Student: The target is a glutaredoxin family protein from Wielerella bovis, and the binder is a nanobody.

Target sequence: MKKSSIMLFISLAMFACSSEVSYKTEDVQALAQSVKAHEITLYGTADCIYCTQAKQWLNQNQFAFTDCDINNNAQCAAQFKHHQGYGTPLIVIQRHGKQHIMRNGFDSDEFLLALQSGK

Starting nanobody: QVQLQESGGGLVQAGGSLRLSCTYSGQIDSILAIGWFRQAPGKERETVATILFVFDRTQYADAVKGRFTISRDNAKDTVYLEMNSLKPEDTAVYYCASKLVGGRPGSYGNWGQGTQVTVSS

Co-folded model of the target and the binder:
């Protein structure tokens, strides 16, 4: 009967992978409380899986943001081109007179650092 | 565009302590993280400790947890590796490396020259 060995492998692998990388919730939530929706714009489409994943992360961590659908909103499409977007999601952070553009998809480390330092 | 300089290596008795320094310069606003790595002769390079610049979030290899501490001093543009309770198995060349904005995710792409740490029995 191999069921016990298989269960141990699956449990160990899933536990190790799922518990390795995280910020403390209180640190991220404190930062999220300081952010306004107009300071973060996500340009994306409804069928973009990476856009969905980015929005899920933002929502789970209580970040307000502007969801700009480039297929269903002409102003969003124009803004996407203005920021020289070539793939989705494109994330623009505008805080404290500074702009940061994430053109290579969403990266939570880059996102949080940009918010923390006003970059 | 980011330069890294290690210092603080040397010879120490088992049970002793050393502090390594990684001073960074250039376009330092592009740094997301600094990591310390080590390579013993005939072995693959391995991660020792990392610090993410957001919240100074740290991670450690199991072999060094409780003995080594990574920290950052923003005023000095320096990341430290404080190594306590050193063992002969800690003998290696230690490198610092940076992870930069816009780089390949999970990749440390900018490396220092390395500093030798030798722990005698």
């Amino acid at each position: 009967m191999k069921k016990s060995s298989i269960m141990l492998f699956i449990s160990l692998a899933m536990f190790a992978c799922s518990s390795e990388v995280s910020y403390k919730t209180e640190d991220v939530q404190a930062l999220a409380q300081s952010v306004k929706a107009h300071e973060i714009t996500l340009y994306g489409t409804a069928d973009c899986i990476y856009c969905t994943q980015a929005k899920q992360w933002l929502n789970q961590n209580q970040f307000a943001f502007t969801d700009c659908d480039i297929n269903n909103n002409a102003q969003c499409a124009a803004q996407f081109k203005h920021h020289q977007g070539y793939g989705t999601p494109l994330i623009v952070i505008q805080r404290h007179g500074k702009q940061h553009i994430m053109r290579n998809g969403f990266d939570s480390d880059e996102f949080l650092l940009a918010l923390q330092s006003g970059k | 565009q980011v330069q890294l300089q290690e210092s603080g290596g040397g010879l120490v008795q088992a049970g002793g302590s050393l502090r390594l320094s990684c001073t960074y310069s250039g376009q330092i606003d592009s740094i997301l993280a600094i990591g310390w790595f080590r390579q013993a002769p005939g072995k693959e390079r391995e991660t020792v400790a990392t610090i993410l610049f957001v919240f100074d979030r740290t991670q450690y290899a199991d072999a060094v947890k409780g003995r080594f501490t990574i920290s950052r001093d923003n005023a000095k543009d320096t990341v430290y590796l404080e190594m306590n309770s050193l063992k002969p198995e800690d003998t290696a060349v230690y490198y610092c490396a940076s992870k930069l904005v816009g780089g390949r995710p999970g990749s440390y792409g900018n490396w220092g020259q390395g500093t030798q740490v030798t722990v005698s029995s």

Where do they meet?

Tutor: At a target loop around Y23 and helical stretches bearing hydrophobic V28, L31, L112 and L113 and acidic D27, D109 and E110. All structures and outcomes here come from computation, not experiment. Numbering is sequential along each chain rather than by an antibody scheme.

Student: In the first trial, binder L32 in CDR1 rests against target D109 and E110, and V54 in CDR2 against target Y23, L112 and L113. Would the L32F, V54Y variant bind less well than the parent sequence?

Tutor: Yes, less well by prediction, with no reliable pose. The aromatic rings may be too bulky, but neither mutation is tested alone.

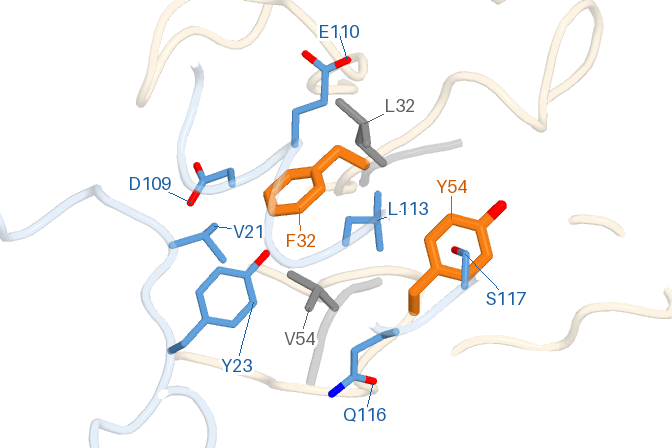
V54Y and L32F, old side chains gray and new ones orange, with target residues including Y23, D109, E110 and L113 in blue. Throughout, dashed lines are the polar contacts of just the one model drawn; the text goes by what most predictions agree on, which may be fewer bonds.

Student: Binder R57 in CDR2 hydrogen-bonds to the target's S22 backbone and touches its similarly charged K24, while V101 in CDR3 touches target E110. Determine whether binding rises after R57E with V101H.

Tutor: No, predicted binding falls. Glutamate might seem a better neighbor for lysine, but no dependable pose emerges, and either mutation could be responsible.

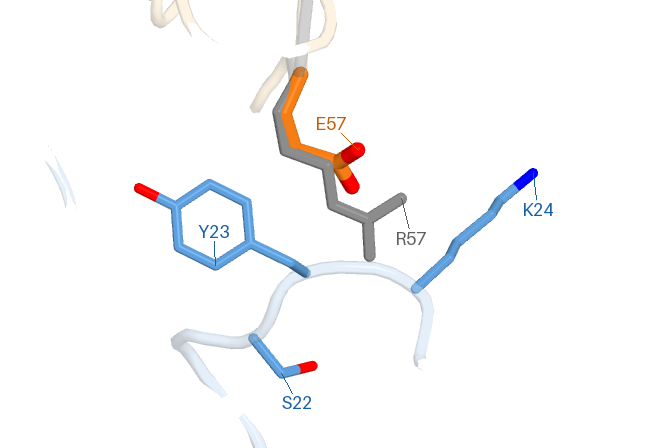
R57E laid onto the earlier pose, with target S22, Y23 and K24.

Student: Binder D29 in CDR1 has no consistent target contact. Give a verdict on D29Y: tighter, looser, or same binding?

Tutor: About the same, as computed, though the variant's placement is uncertain. This position probably contributes little.

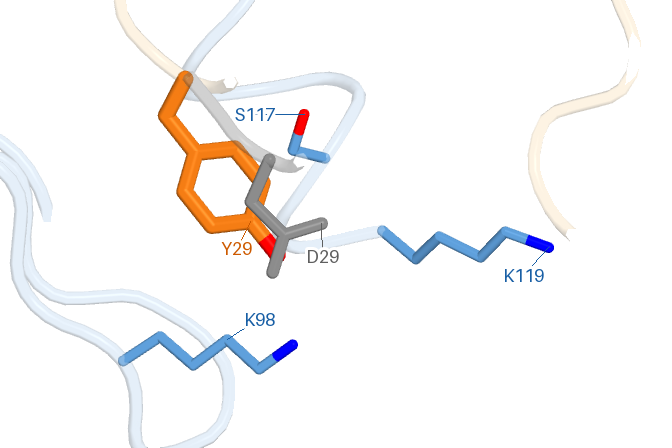
D29Y with target K98, S117 and K119.

Student: Tell me if D29E, lengthening that same unengaged side chain, compromises binding.

Tutor: No, predicted binding is intact. Glutamate keeps the charge and also finds no lasting partner, so the parent sequence stays.

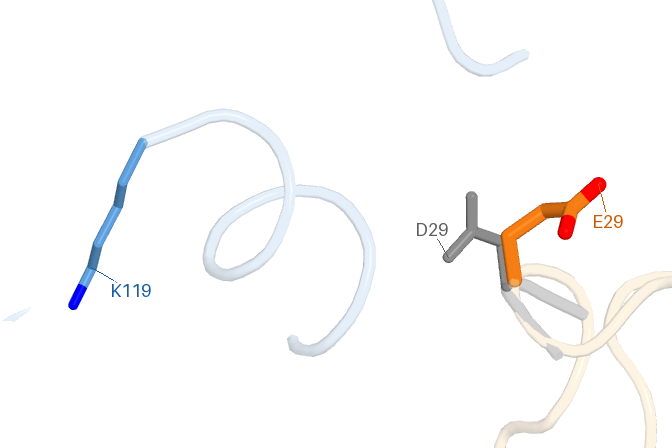
D29E with target K119.

Student: Binder I31 in CDR1 only grazes target L113. Does I31K improve binding?

Tutor: No, it makes modelled binding worse and leaves the pose unresolved. A charge may be unwelcome beside that leucine, though so faint a contact explains little.

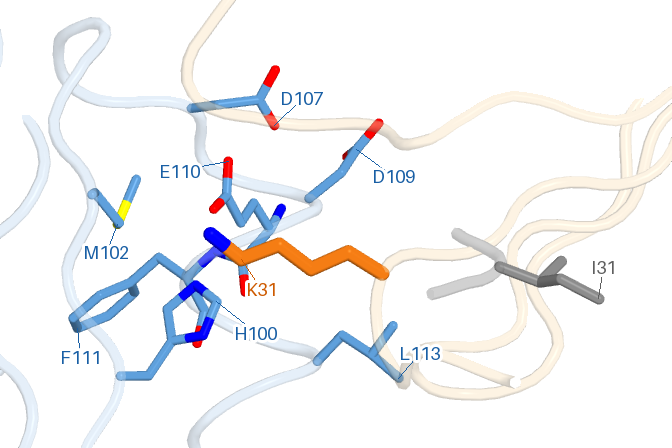
I31K laid onto the earlier pose, with target residues including D109, E110 and L113.

Student: Binder K99 in CDR3 just brushes target D109. Would K99R tighten or loosen the grip?

Tutor: Tighten it greatly, the predictions say. Arginine forms salt bridges with target E20, D107 and D109, probably because its longer reach and broad charged tip can engage several acids. Binder Y108 gains a hydrogen bond to target E20, while binder L52 and V54 lose contact with target Y23. K99R joins the parent sequence.

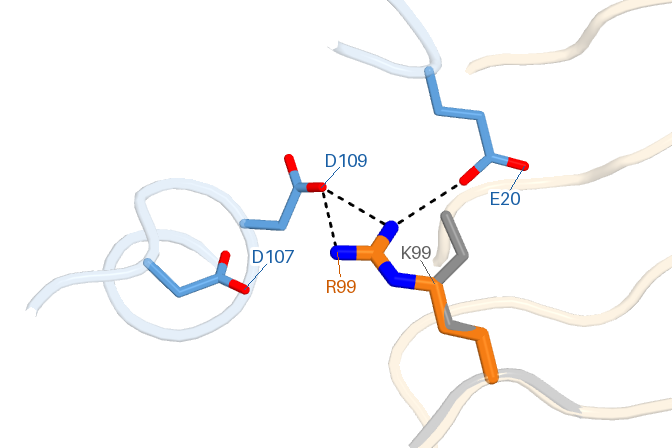
K99R with target E20, D107 and D109, the old binder laid onto the new pose.

Student: Binder F55 in CDR2 nestles among target Y23, D27, V28 and L31, its backbone hydrogen-bonding to Q116. Would the F55Y variant bind less well than the parent sequence?

Tutor: Yes, far less well by prediction, without a trustworthy pose. Tyrosine adds only a hydroxyl, so this largely hydrophobic pocket may lack room or a partner for it.

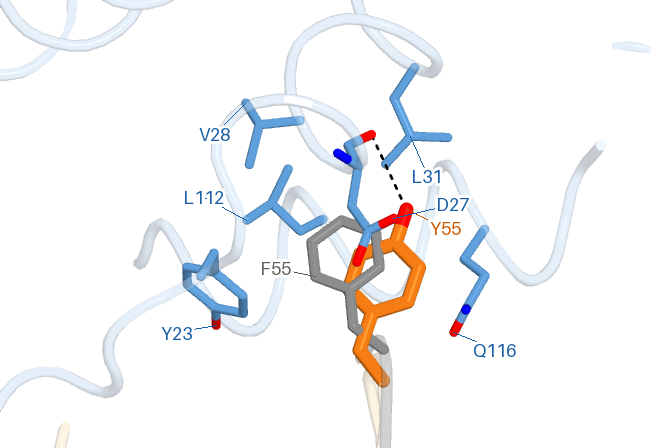
F55Y with target Y23, D27, V28, L31, L112 and Q116.

Student: Binder A33 in CDR1 scarcely reaches target E20, while Y108 in CDR3 leans on and hydrogen-bonds to that glutamate. Determine whether binding rises after A33L with Y108P.

Tutor: No, computed binding falls sharply. Neither new residue holds a target contact, and the pose moves. Binder L52 and V54 regain target Y23, but contacts with target D109, E110 and L113 are lost. Leucine's bulk or proline's backbone constraint could be to blame.

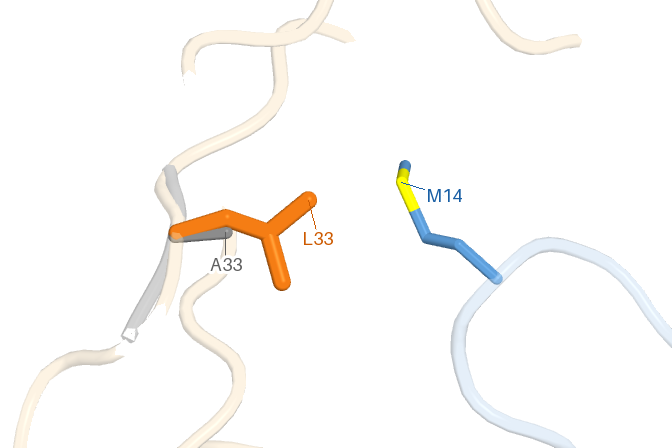
A33L with target M14, the old binder laid onto the new pose.

Student: Binder R57 now touches target V21, bonds to the S22 backbone and lies near K24. Your verdict on R57W: tighter, looser, or the same?

Tutor: Much looser, as modelled. Tryptophan touches target Y23, K24, D27, V28 and L112 and hydrogen-bonds to D27. However, the binder shifts, and its F55 loses target Y23, V28 and the bond to Q116. The new ring seems to compete for F55's pocket.

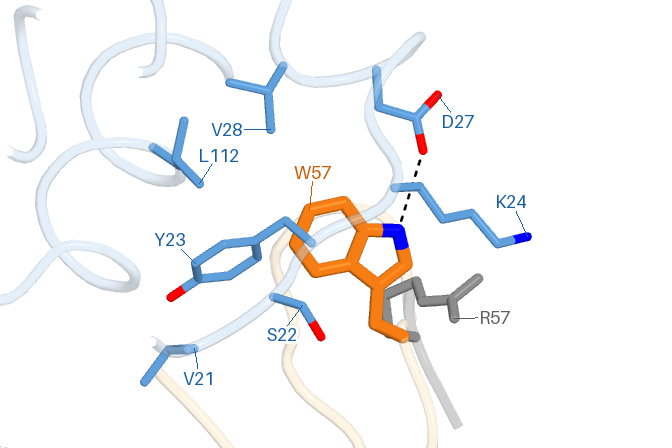
R57W with target residues including Y23, K24, D27, V28 and L112.

Student: Binder D29 still has no stable target partner. Tell me if D29Q compromises binding.

Tutor: No, binding is expected to stay about level. Glutamine is equally unengaged, suggesting that charge matters little here. The parent sequence keeps D29.

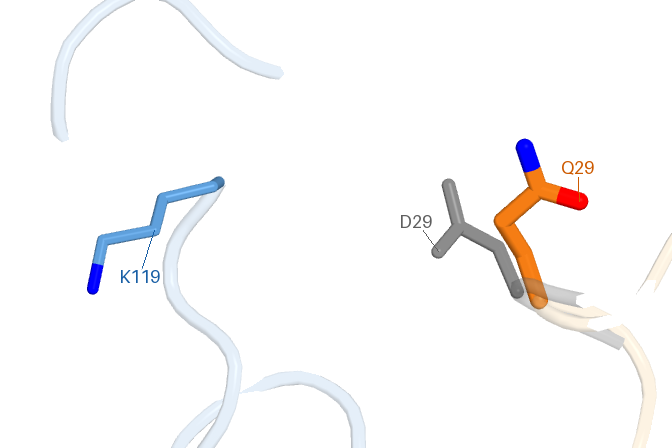
D29Q with target K119.

Student: Binder I31 skims target L113, and F55 sits among target Y23, D27, V28 and L31. Does I31R with F55S improve binding?

Tutor: No, it makes predicted binding far worse, and no convincing pose appears. Serine may leave the pocket empty, and arginine may be as unwelcome as lysine at 31, but their effects can't be separated.

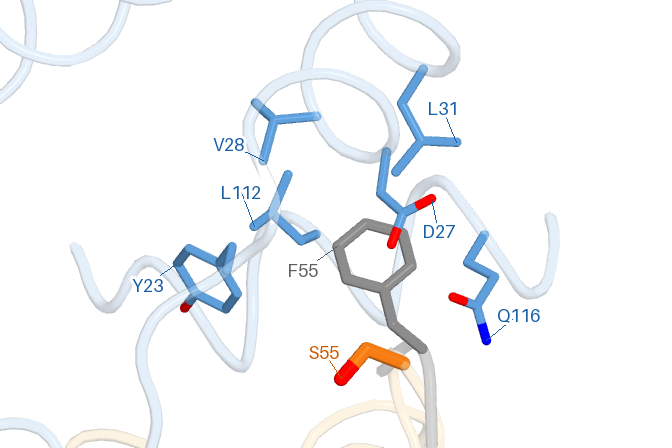
F55S laid onto the earlier pose, with target residues including Y23, D27, V28 and L31.

Student: Binder L52 in CDR2 lies against target D109. Would L52R tighten or loosen the grip?

Tutor: Tighten it, by prediction. Arginine forms a salt bridge with target D109, touches E20 and hydrogen-bonds to the V21 backbone. Binder R99 and Y108 give up their bonds to target E20, while binder Q59 gains one to the target's S19 backbone. A positive charge probably suits these acidic surroundings better than leucine. L52R is carried forward.

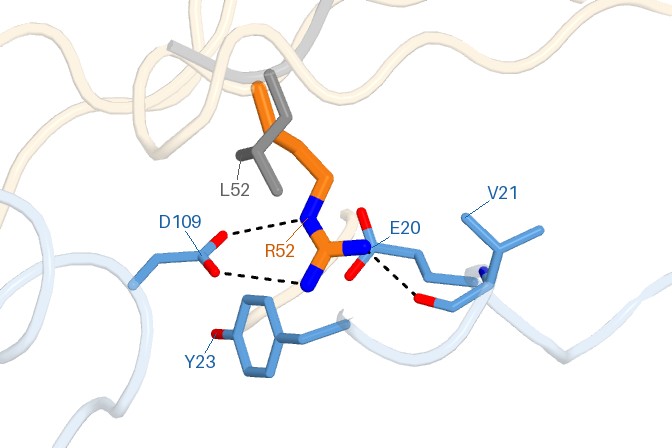
L52R with target E20, V21, Y23 and D109.

Student: Binder G102 in CDR3 makes marginal contact with target N104. Would the G102R variant bind less well than the parent sequence?

Tutor: Yes, less well, as computed. Arginine forms a salt bridge with target E110 and bonds to the N104 and G105 backbones. But the pose changes, and binder L32, F53 and V54 lose target E110, L113 and D109, respectively. The new bonds apparently don't repay that disturbance.

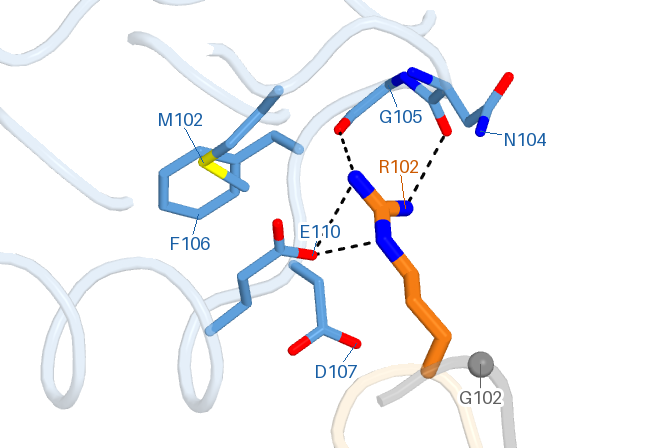
G102R with target residues including N104, G105, D107 and E110, the old binder laid onto the new pose.

Student: Binder V54 contacts target D109, L112 and L113, and G103 in CDR3 grazes target D107. Determine whether binding rises after V54P with G103S.

Tutor: Yes, predicted binding rises. Proline keeps valine's contacts and adds target Y23, while serine still only grazes D107. Binder L32 gains target D109, and binder R57 gains target Y23. Proline may steady CDR2 in a fitting shape, though neither mutation can be credited alone. Both enter the parent sequence.

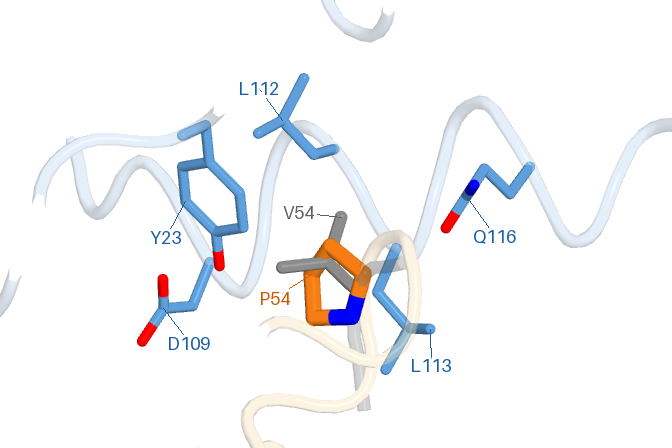
V54P with target Y23, D109, L112, L113 and Q116.

Student: Binder R57 now lies along target V21, Y23 and K24, still bonded to the S22 backbone. Give a verdict on R57Y: tighter, looser, or the same?

Tutor: Far looser, as modelled. Tyrosine trades the S22 bond for bonds to target D27 and the K24 backbone. Binder P54 loses target Y23 and D109, and binder F53 loses target L113. As with tryptophan, a ring here seems to unsettle neighboring packing.

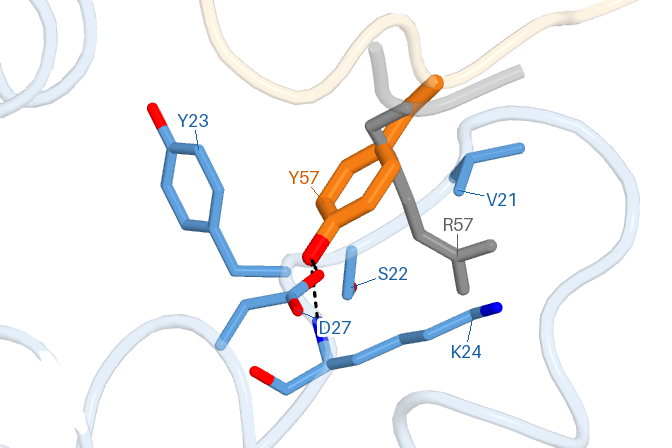
R57Y with target V21, S22, Y23, K24 and D27.

Student: Binder L32 touches target D109 and E110. Binder R52 now has salt bridges with target E20 and D109, touches Y23 and bonds to the V21 backbone. Tell me if L32K with R52L compromises binding.

Tutor: Yes, predicted binding is severely compromised. In an altered pose, lysine forms a salt bridge with target D109 and a hydrogen bond to Y23, while leucine merely touches V21 and Y23. Losing R52's network probably hurts, consistent with the L52R trial, though L32K may contribute.

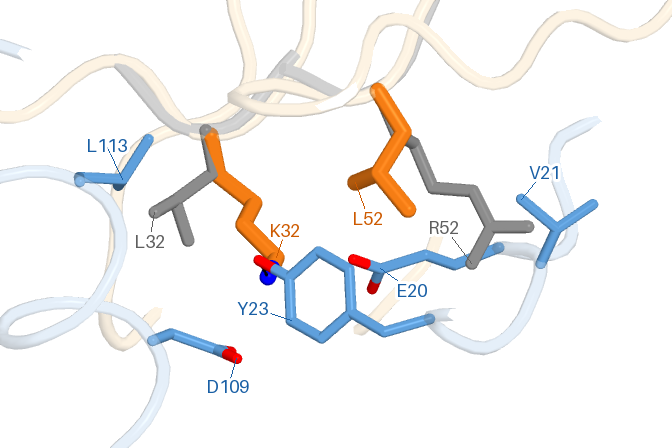
R52L and L32K with target E20, V21, Y23, D109 and L113, the old binder laid onto the new pose.

Student: Which design comes out best overall?

Tutor: The one carrying L52R, V54P, K99R and G103S. It is predicted to bind far better than the start, with a confidently modelled interface.

Final sequence: QVQLQESGGGLVQAGGSLRLSCTYSGQIDSILAIGWFRQAPGKERETVATIRFPFDRTQYADAVKGRFTISRDNAKDTVYLEMNSLKPEDTAVYYCASRLVGSRPGSYGNWGQGTQVTVSS

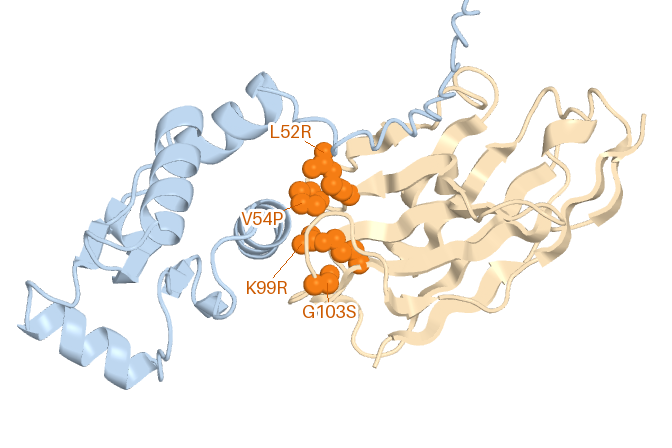
The whole final complex, target pale blue and binder pale orange, with side chains that differ from the start as orange spheres.

Student: What does this target want from a binder?

Tutor: The predictions favor arginines facing its acidic patch: binder R52 pairs with target E20 and D109, and binder R99 with target D107 and D109. Alongside, they favor nonpolar CDR2 side chains, with binder F53, P54 (tested only together with S103) and F55 covering target Y23, V28, L31, L112 and L113. Binder R57 and Q59 hydrogen-bond to the target loop's backbone, while binder L32 and V101 rest on target E110. Binder position 29 tolerates every replacement tried.

They argue against replacing binder F55, even with tyrosine, and against aromatic rings at 57, a positive charge at 31 or arginine at 102. New contacts appear not to pay when they dislodge the binder from its existing fit.